# Substitutions in a minibinder against a ribbon-helix-helix domain-containing protein from Alphaproteobacteria

Target sequence: MSSPADQPGAGSVSSLLARLGQDRDRLAPRKRSVRIRGHATSFSLEEPFWQALRRLAAAEGLSLAELVARVDEARGPLNLSAALRVVVLWAQAGLSPTADPDFREPTGGHRR

Starting binder: SVRELLRRFYSRLARLIVKLSSSSSSSSTEELLSDLVRLARIADRYLEEVRSSGEGSEKAEEVILILLATVLAVYDEIKSRS

Folding the sequences together gives this model.
Amino acid sequence: MSSPADQPGAGSVSSLLARLGQDRDRLAPRKRSVRIRGHATSFSLEEPFWQALRRLAAAEGLSLAELVARVDEARGPLNLSAALRVVVLWAQAGLSPTADPDFREPTGGHRR
Amino acid sequence: SVRELLRRFYSRLARLIVKLSSSSSSSSTEELLSDLVRLARIADRYLEEVRSSGEGSEKAEEVILILLATVLAVYDEIKSRS
């Protein structure tokens, strides 16, 4: 295997590409499930989204199952995994709900 | 600002995930790759500003991992089109 020896901007894009090989198992979608009222609900999330989802539930004072249930009810045509990723990202973008109507509506077109 | 770069990163990423999940999406391979490049540039600017401020940030690690997970998801989508 030949290595790309010297790379300009070693602390930039090339560093990100090196991480793909190192963190590959953490970056693949993995099956997750929660129990909602006695029923198992399954979805597929990559580890960083999964950890962000758990953090979001804790920040909202909700169990993970309760957060997933609310997203599942509100998601409309998006599949559950995509809806969970989007909700996590909207929460991380925090500044958008006051200026961006796409983030404000809990049921009108976007989650929460 | 660091805050604005992070907001832009997450907002654009959410839009890309909707594109990847929609069966009626009109996104071309070129458009998906262009979206990825733009996301990577925003992330790069954010990480540079975090590094130059001297702040250790858990957000920086999260941004890296989310970007890389998205790269793999786009790659899988493009590969599935062939």

All structures and outcomes below were predicted by a model, and none was measured experimentally.

## 1. Glu61Gln, Ala69His

Introducing Glu61Gln and Ala69His into the starting binder was predicted to be severely damaging. Glu61 had formed a salt bridge with target Arg19, and Ala69 had rested against target Glu46. The mutant could not be placed reliably, perhaps because glutamine lacks the charge and histidine needs more room.

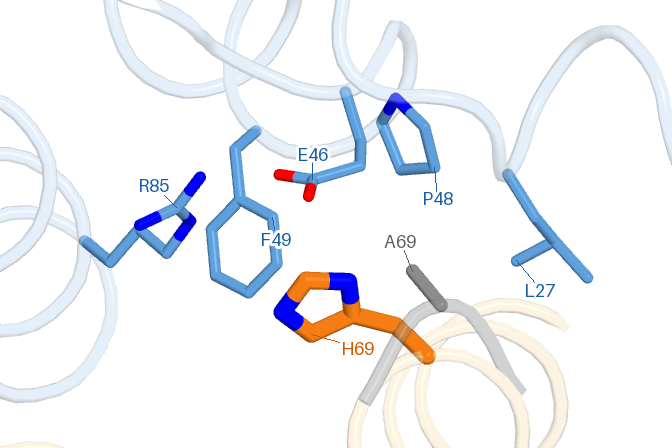
Ala69His near target Glu46, Pro48 and Phe49, with the old side chain gray, the new one orange and target residues blue. In every panel, a dashed line is a polar contact in that particular model; the text goes by what most predictions agree on, which may be fewer bonds.

## 2. Arg7Ser, Ser21Met, Ile64Trp, Val71Gly

This mutant was far less likely to bind, by the model, and its position was uncertain. Arg7 had lain against target Ala93 and Ile64 against target Leu16 and Arg19, while Ser21 and Val71 made only glancing contacts. Tryptophan may have crowded the interface, or glycine loosened the binder's third helix.

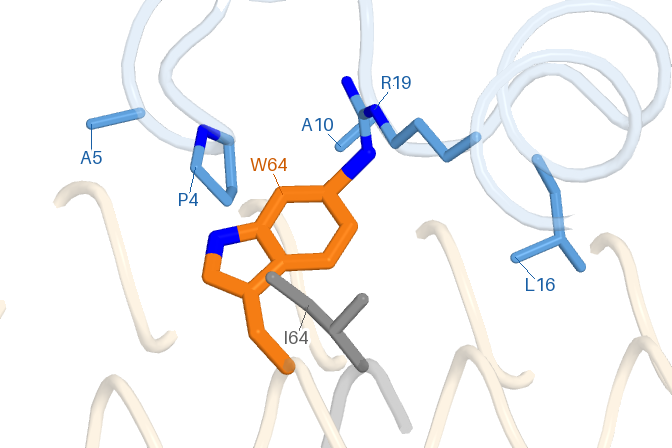
Ile64Trp beside target Leu16 and Arg19.

## 3. Tyr10Thr, Glu62Gln, Leu68Asn

The modelled interface deteriorated sharply, leaving no dependable arrangement. Tyr10 had covered target Leu89, Gln92 and Ala93, and Glu62 had hydrogen-bonded to that glutamine. Leu68 had nestled among target Leu16, Arg19, Leu20 and Leu27, a largely hydrophobic patch that would probably suit polar asparagine poorly.

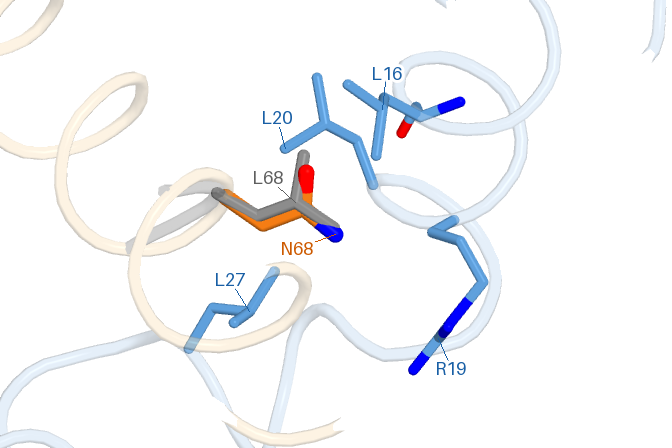
Leu68Asn, overlaid on the earlier pose, among target Leu16, Arg19, Leu20 and Leu27.

## 4. Arg51Glu, Leu67Ala, Leu72Ala

These substitutions were predicted to be damaging, and none of the new residues kept a stable contact. Arg51 and Leu67 had only brushed target Gly11 and Leu16, respectively. Leu72 had leaned on target Leu20 and Leu27, making its truncation the likeliest cost.

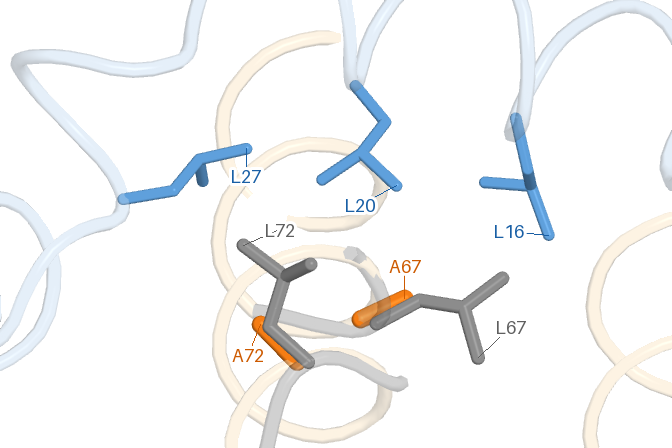
Leu72Ala and Leu67Ala opposite target Leu16, Leu20 and Leu27.

## 5. Ala14Asn, Leu65Phe

By the model, this pair made binding much less likely, and no reliable complex emerged. Ala14 had sat against target Leu89, an unpromising neighbour for a polar amide. Leu65 had fitted among target Asp23, Arg26, Leu27 and Pro48, where a rigid ring may have been awkward.

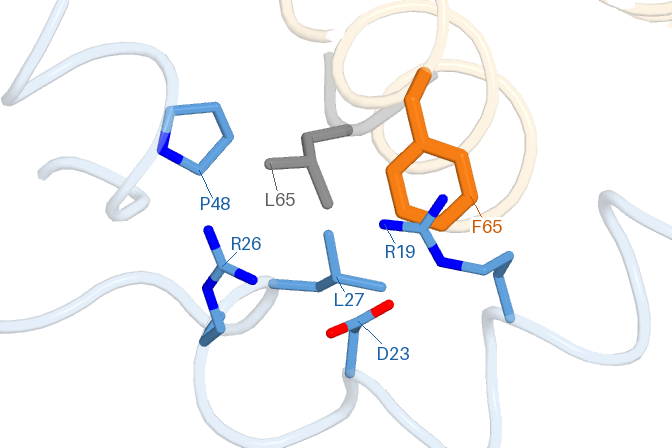
Leu65Phe, overlaid on the earlier pose, near target Asp23, Arg26, Leu27 and Pro48.

## 6. Arg7Tyr, Glu61Ser

The modelled interface deteriorated with this pair. Tyr7 retained arginine's contact with target Ala93 and also reached target Leu95. Ser61, short and neutral, lost the salt bridge to target Arg19, which plausibly outweighed that gain.

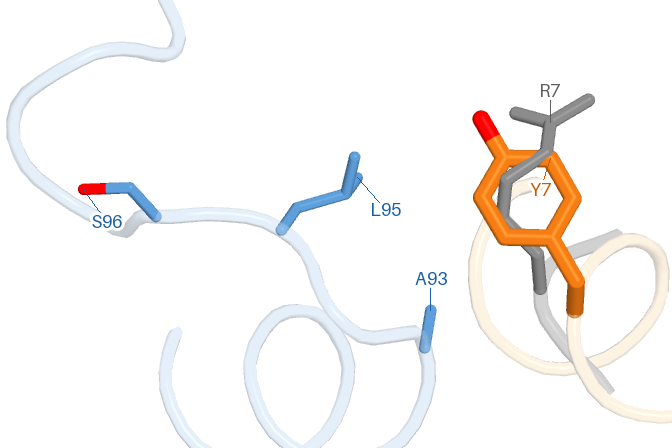
Arg7Tyr beside target Ala93 and Leu95.

## 7. Tyr10His, Leu13Met, Glu62Leu, Leu67Val

The prediction for this mutant was strongly damaging. His10 kept target Leu89 and hydrogen-bonded to target Trp90, but left target Gln92 and Ala93. Leu62 traded a hydrogen bond with target Gln92 for packing against target Pro48 and Arg55.

Met13 only grazed target Leu89, Val67 lost a faint contact, and binder Ile17 withdrew from target Arg85. The new contacts apparently could not replace the old.

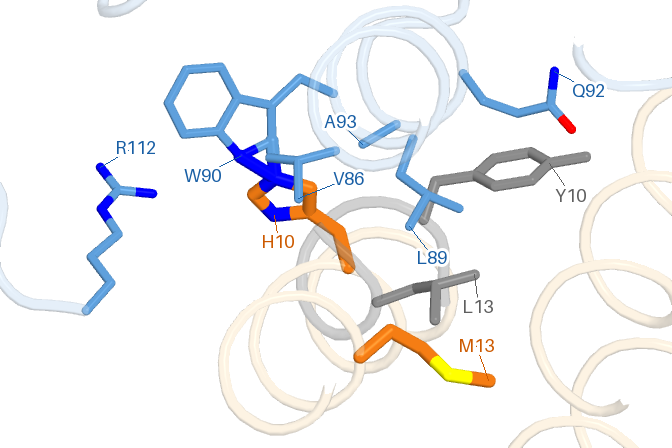
Tyr10His and Leu13Met near target Leu89, Trp90, Gln92 and Ala93.

## 8. Ala14Glu, Leu65Phe

This combination was predicted to be highly damaging and yielded no trustworthy placement. Phe65 again replaced the leucine beside target Leu27 and Pro48, but each time it came with a polar replacement for the alanine facing target Leu89. Either position could have been responsible.

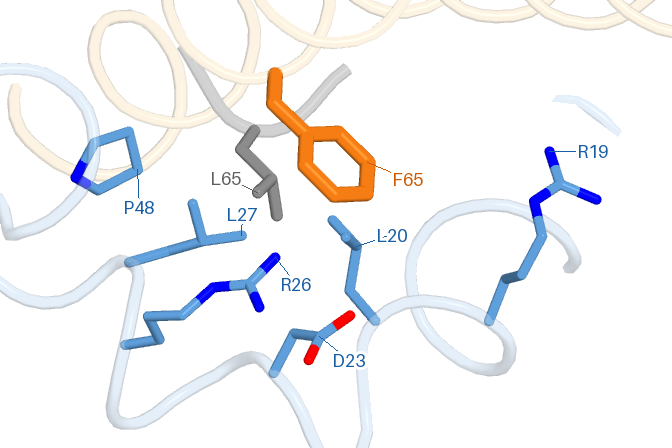
Leu65Phe near target Asp23, Arg26, Leu27 and Pro48.

## 9. Tyr10Phe, Leu47Val, Glu61Met, Glu62Phe

The model rated this mutant far less likely to bind and could not settle its position. Phe10 preserved an aromatic ring, and Leu47 had scarcely reached target Leu16. The more suspect changes removed the glutamates that had paired with target Arg19 and Gln92.

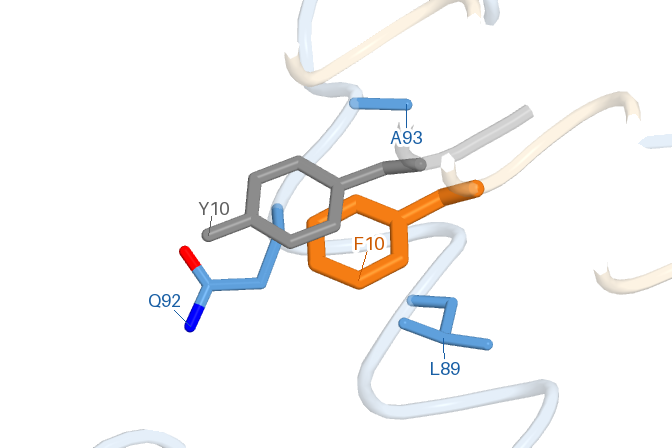
Tyr10Phe, overlaid on the earlier pose, beside target Leu89, Gln92 and Ala93.

## 10. Ala40Leu, Arg51Glu

This pair was predicted to be advantageous, and the mutant replaced the starting binder as the current lead. The contacts did not explain why: position 40 had no lasting target contact before or after, and Glu51 gave up a marginal one with target Gly11. Arg51Glu had also appeared in mutant 4, so that loss more probably came from the shortened leucines.

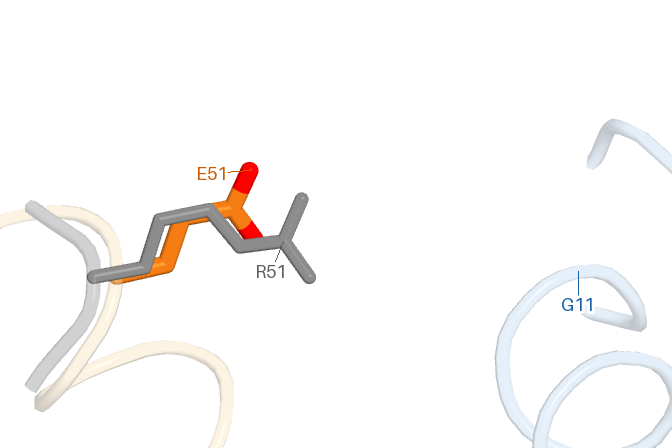
Arg51Glu near target Gly11.

## 11. Ser11Tyr, Ala14Met, Leu65Glu, Leu67Tyr

Relative to the current lead, the modelled interface deteriorated. Met14 extended from target Leu89 to target Val86 and Trp90, while neither tyrosine engaged the target. Glu65 formed salt bridges with target Arg19 and Arg26 but approached negatively charged target Asp23.

Binder Ala69 gained target Phe49, but Glu61 lost a salt bridge it made to target Arg26 in the current lead, and Ile66 left target Pro48. Repulsion and competition for arginine may have cancelled the gains.

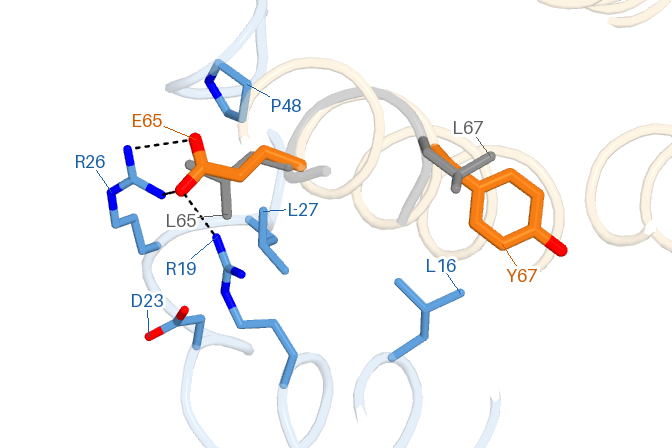
Leu65Glu and Leu67Tyr near target Leu16, Arg19, Asp23 and Arg26.

## 12. Tyr10Leu, Glu62Ser, Ala69His

Binding became much less likely, by the model, with no credible pose. The substitutions removed the ring lying over target Leu89 and the carboxylate that linked to target Arg55 and Gln92 in the current lead. Histidine again added bulk where alanine had met target Glu46, though its share of the loss remained unknown.

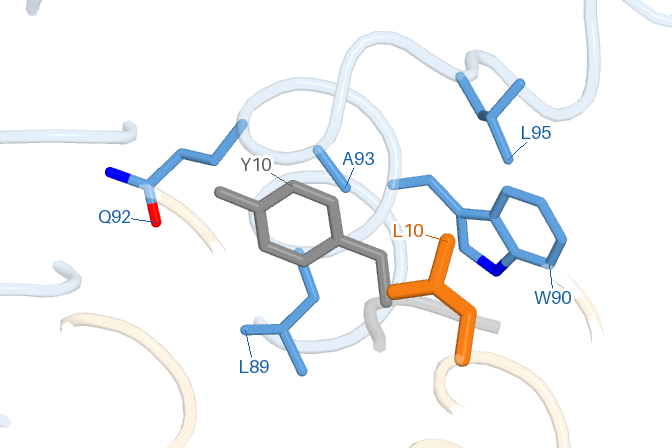
Tyr10Leu beside target Leu89, Gln92 and Ala93.

## 13. Arg7Asn, Tyr10Arg, Leu13Phe

The modelled interface deteriorated greatly, and the binder shifted. Asn7 lost target Ala93, Arg10 lay against target Leu89 and Trp90, and Phe13 added target Val86 to its Leu89 contact.

Binder Phe9, Ile17 and Ala69 found new partners, but Ala14 left target Leu89, and Ile17 left target Arg85 and Val86. The reshaped side chains may have pushed the first helix out of its seat.

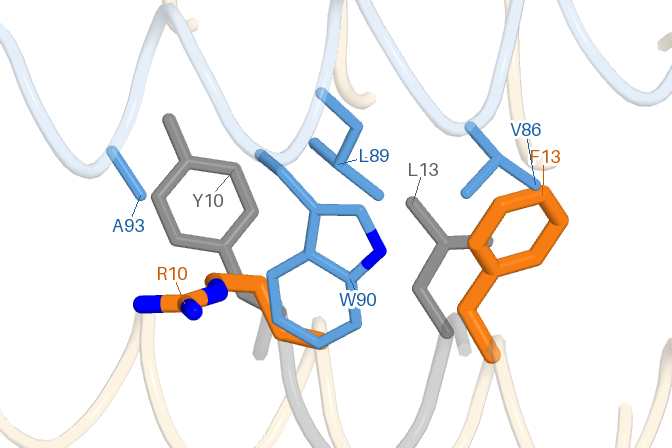
Tyr10Arg and Leu13Phe near target Val86, Leu89 and Trp90, with the old binder overlaid on the new pose.

## 14. Arg15Glu, Val18Ile, Asp44Glu, Glu48Arg

The modelled interface improved, and this mutant became the current lead. Ile18 rested firmly against target Leu78 and Val86, which valine had only skimmed. Glu44 closed a similar gap to target Ser12 and hydrogen-bonded to the backbone of target Val13. Positions 15 and 48 stayed out of steady contact. Lengthening two side chains while preserving their chemistry probably helped, although neither was tested alone.

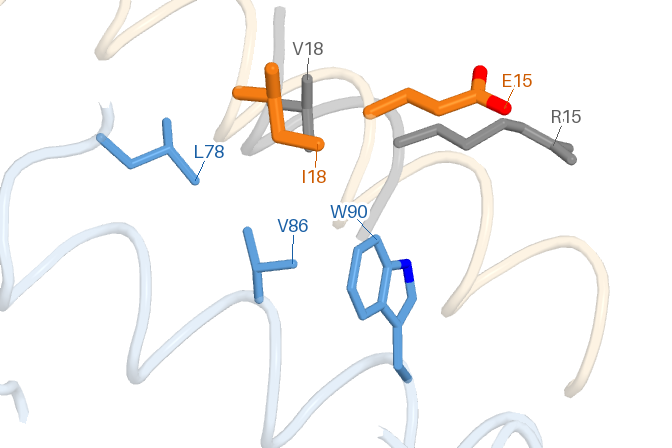
Val18Ile and Arg15Glu near target Leu78, Val86 and Trp90.

## 15. Tyr10Phe, Lys59Ala, Leu65Glu, Val71Ile

This set was predicted to be damaging. Phe10 kept tyrosine's contacts and Ile71 sat more closely against target Leu20, but Ala59 lost lysine's hydrogen bond to target Gln92. Glu65 again paired with target Arg19 and Arg26 near Asp23, and binder Glu61 again lost target Arg26.

Binder Ile66 and Ala69 gained contacts, but Ile17 left target Phe49, Leu72 left target Leu20, and Lys79 approached like-charged target Arg24. Extra salt bridges seemed a poor exchange for these disruptions.

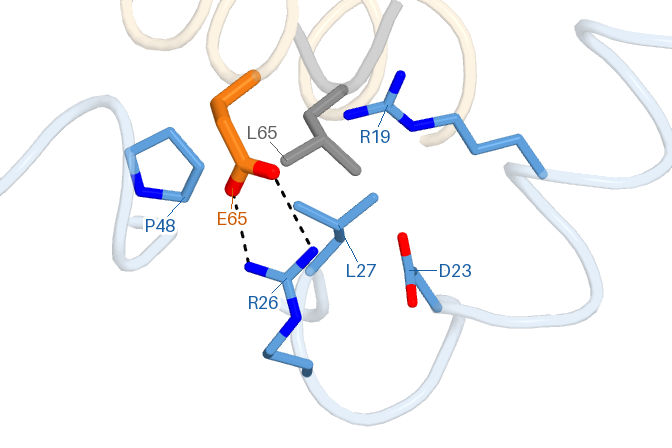
Leu65Glu among target Arg19, Asp23, Arg26 and Pro48.

## 16. Arg7Met, Glu61Gln, Leu65Gly

The mutant was less likely to bind than the current lead, by the model. Met7, like the arginine there, only brushed target Ala93. Gln61 reduced the salt bridges with target Arg19 and Arg26 to a hydrogen bond with Arg19. Gly65 largely gave up leucine's hold on target Pro48 and may also have weakened the helix.

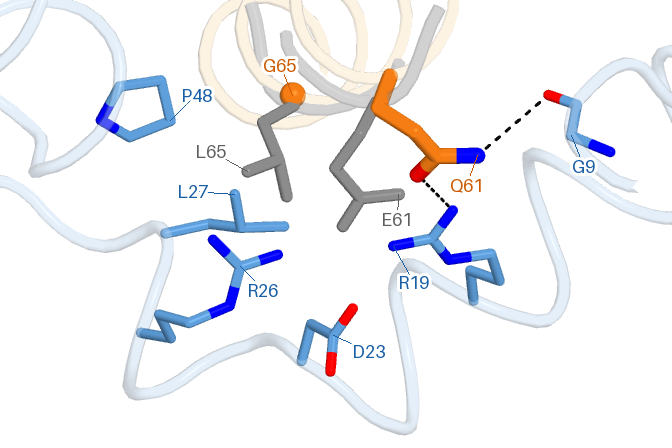
Leu65Gly and Glu61Gln near target Arg19, Arg26 and Pro48.

## 17. Arg7Lys, Ala69Phe

With this pair the modelled interface deteriorated. Lys7 lay closer against target Ala93, and Phe69 reached beyond target Glu46 to Phe49 and Arg85. However, binder Ile17 lost target Phe49, and binder Lys59 drew near positively charged target Arg55. The ring may have displaced an existing contact while making its own.

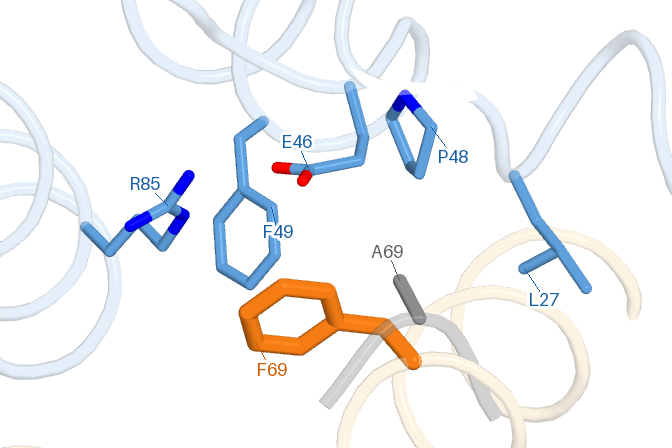
Ala69Phe beside target Glu46, Phe49 and Arg85.

## 18. Leu13Val, Ser21Asp, Ile64Val

These substitutions were predicted to be advantageous and were carried forward into the current lead. Where serine had made only fleeting contact, Asp21 settled against target Leu78 and Ala82 and hydrogen-bonded to the backbone of target Asn79.

Val13 kept target Leu89, Val64 added target Leu16 to its Arg19 contact, and binder Ile66 gained target Leu89. The loop hydrogen bond and a closer fit of the smaller side chains could both have contributed.

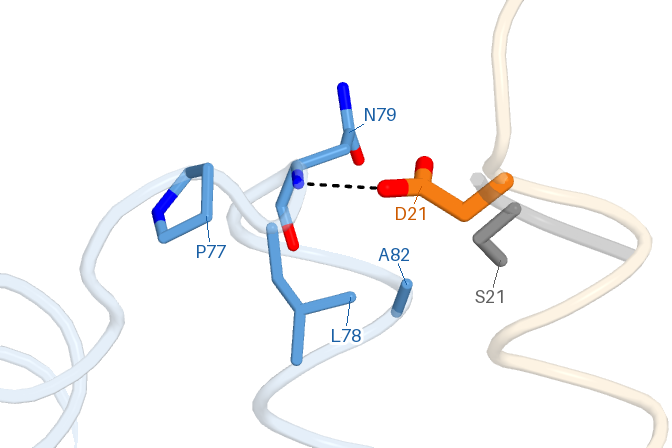
Ser21Asp beside target Leu78, Asn79 and Ala82.

## 19. Asp21Ser, Glu61Leu, Ala69Gly, Leu72Lys

The model predicted severe damage, along with a shifted pose. Ser21 lost the hydrogen bond to target Asn79, and Leu61 exchanged the salt bridge with target Arg19 for packing against target Arg26. Gly69 left target Glu46, and charged Lys72 abandoned target Leu20 and Leu27.

Binder Leu65 gained target Leu27, but Ile17, Ile18 and Lys59 lost target Phe49, Leu78 and Gln92, respectively. Removing several anchors together probably unseated the binder.

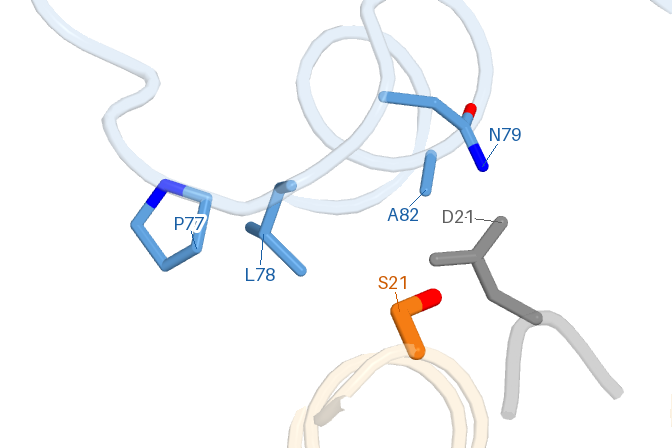
Asp21Ser beside target Leu78, Asn79 and Ala82.

## The final design and what the target favors

Mutant 18 was the best design overall, with a confidently modelled interface, and was far more likely to bind than the starting design, by the model. It carried Leu13Val, Arg15Glu, Val18Ile, Ser21Asp, Ala40Leu, Asp44Glu, Glu48Arg, Arg51Glu and Ile64Val.

Final binder: SVRELLRRFYSRVAELIIKLDSSSSSSSTEELLSDLVRLLRIAERYLREVESSGEGSEKAEEVVLILLATVLAVYDEIKSRS

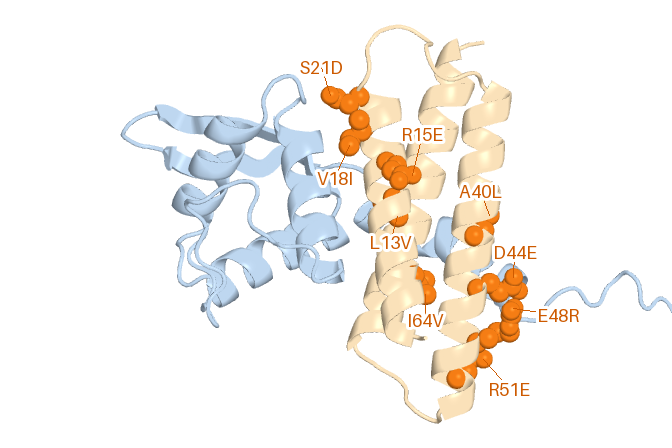
The final complex, with the target pale blue, the binder pale orange and side chains that differ from the start as orange spheres.

Because substitutions always came in groups, preferences at single positions remain inferences. On the binder's first helix, the predictions favor an aromatic Tyr10 and compact Val13 and Ala14 around target Leu89, with Arg7 reaching target Ala93. They favor hydrophobic Ile17 against target Phe49, Ala82, Arg85 and Val86, Ile18 against target Leu78 and Val86, and Asp21 as a hydrogen-bond acceptor for the backbone of target Asn79.

On the third helix, they favor aliphatic Val64, Leu68 and Leu72 along the target patch of Leu16, Leu20 and Leu27, with Leu65 and Ile66 around target Pro48 and a small Ala69 against target Glu46. The preferred polar links are binder Glu61 to target Arg19, Glu62 to target Arg55 and Gln92, and Lys59 to target Gln92.

The predictions argue against removing the charge at binder positions 61 and 62, shortening the leucines at 68 and 72 or making them polar, placing an acid at 65 near target Asp23, and putting glycine or bulky rings at 65 or 69. Modest changes in length that kept the existing contacts generally fared better than large side chains that made new ones at their neighbours' expense.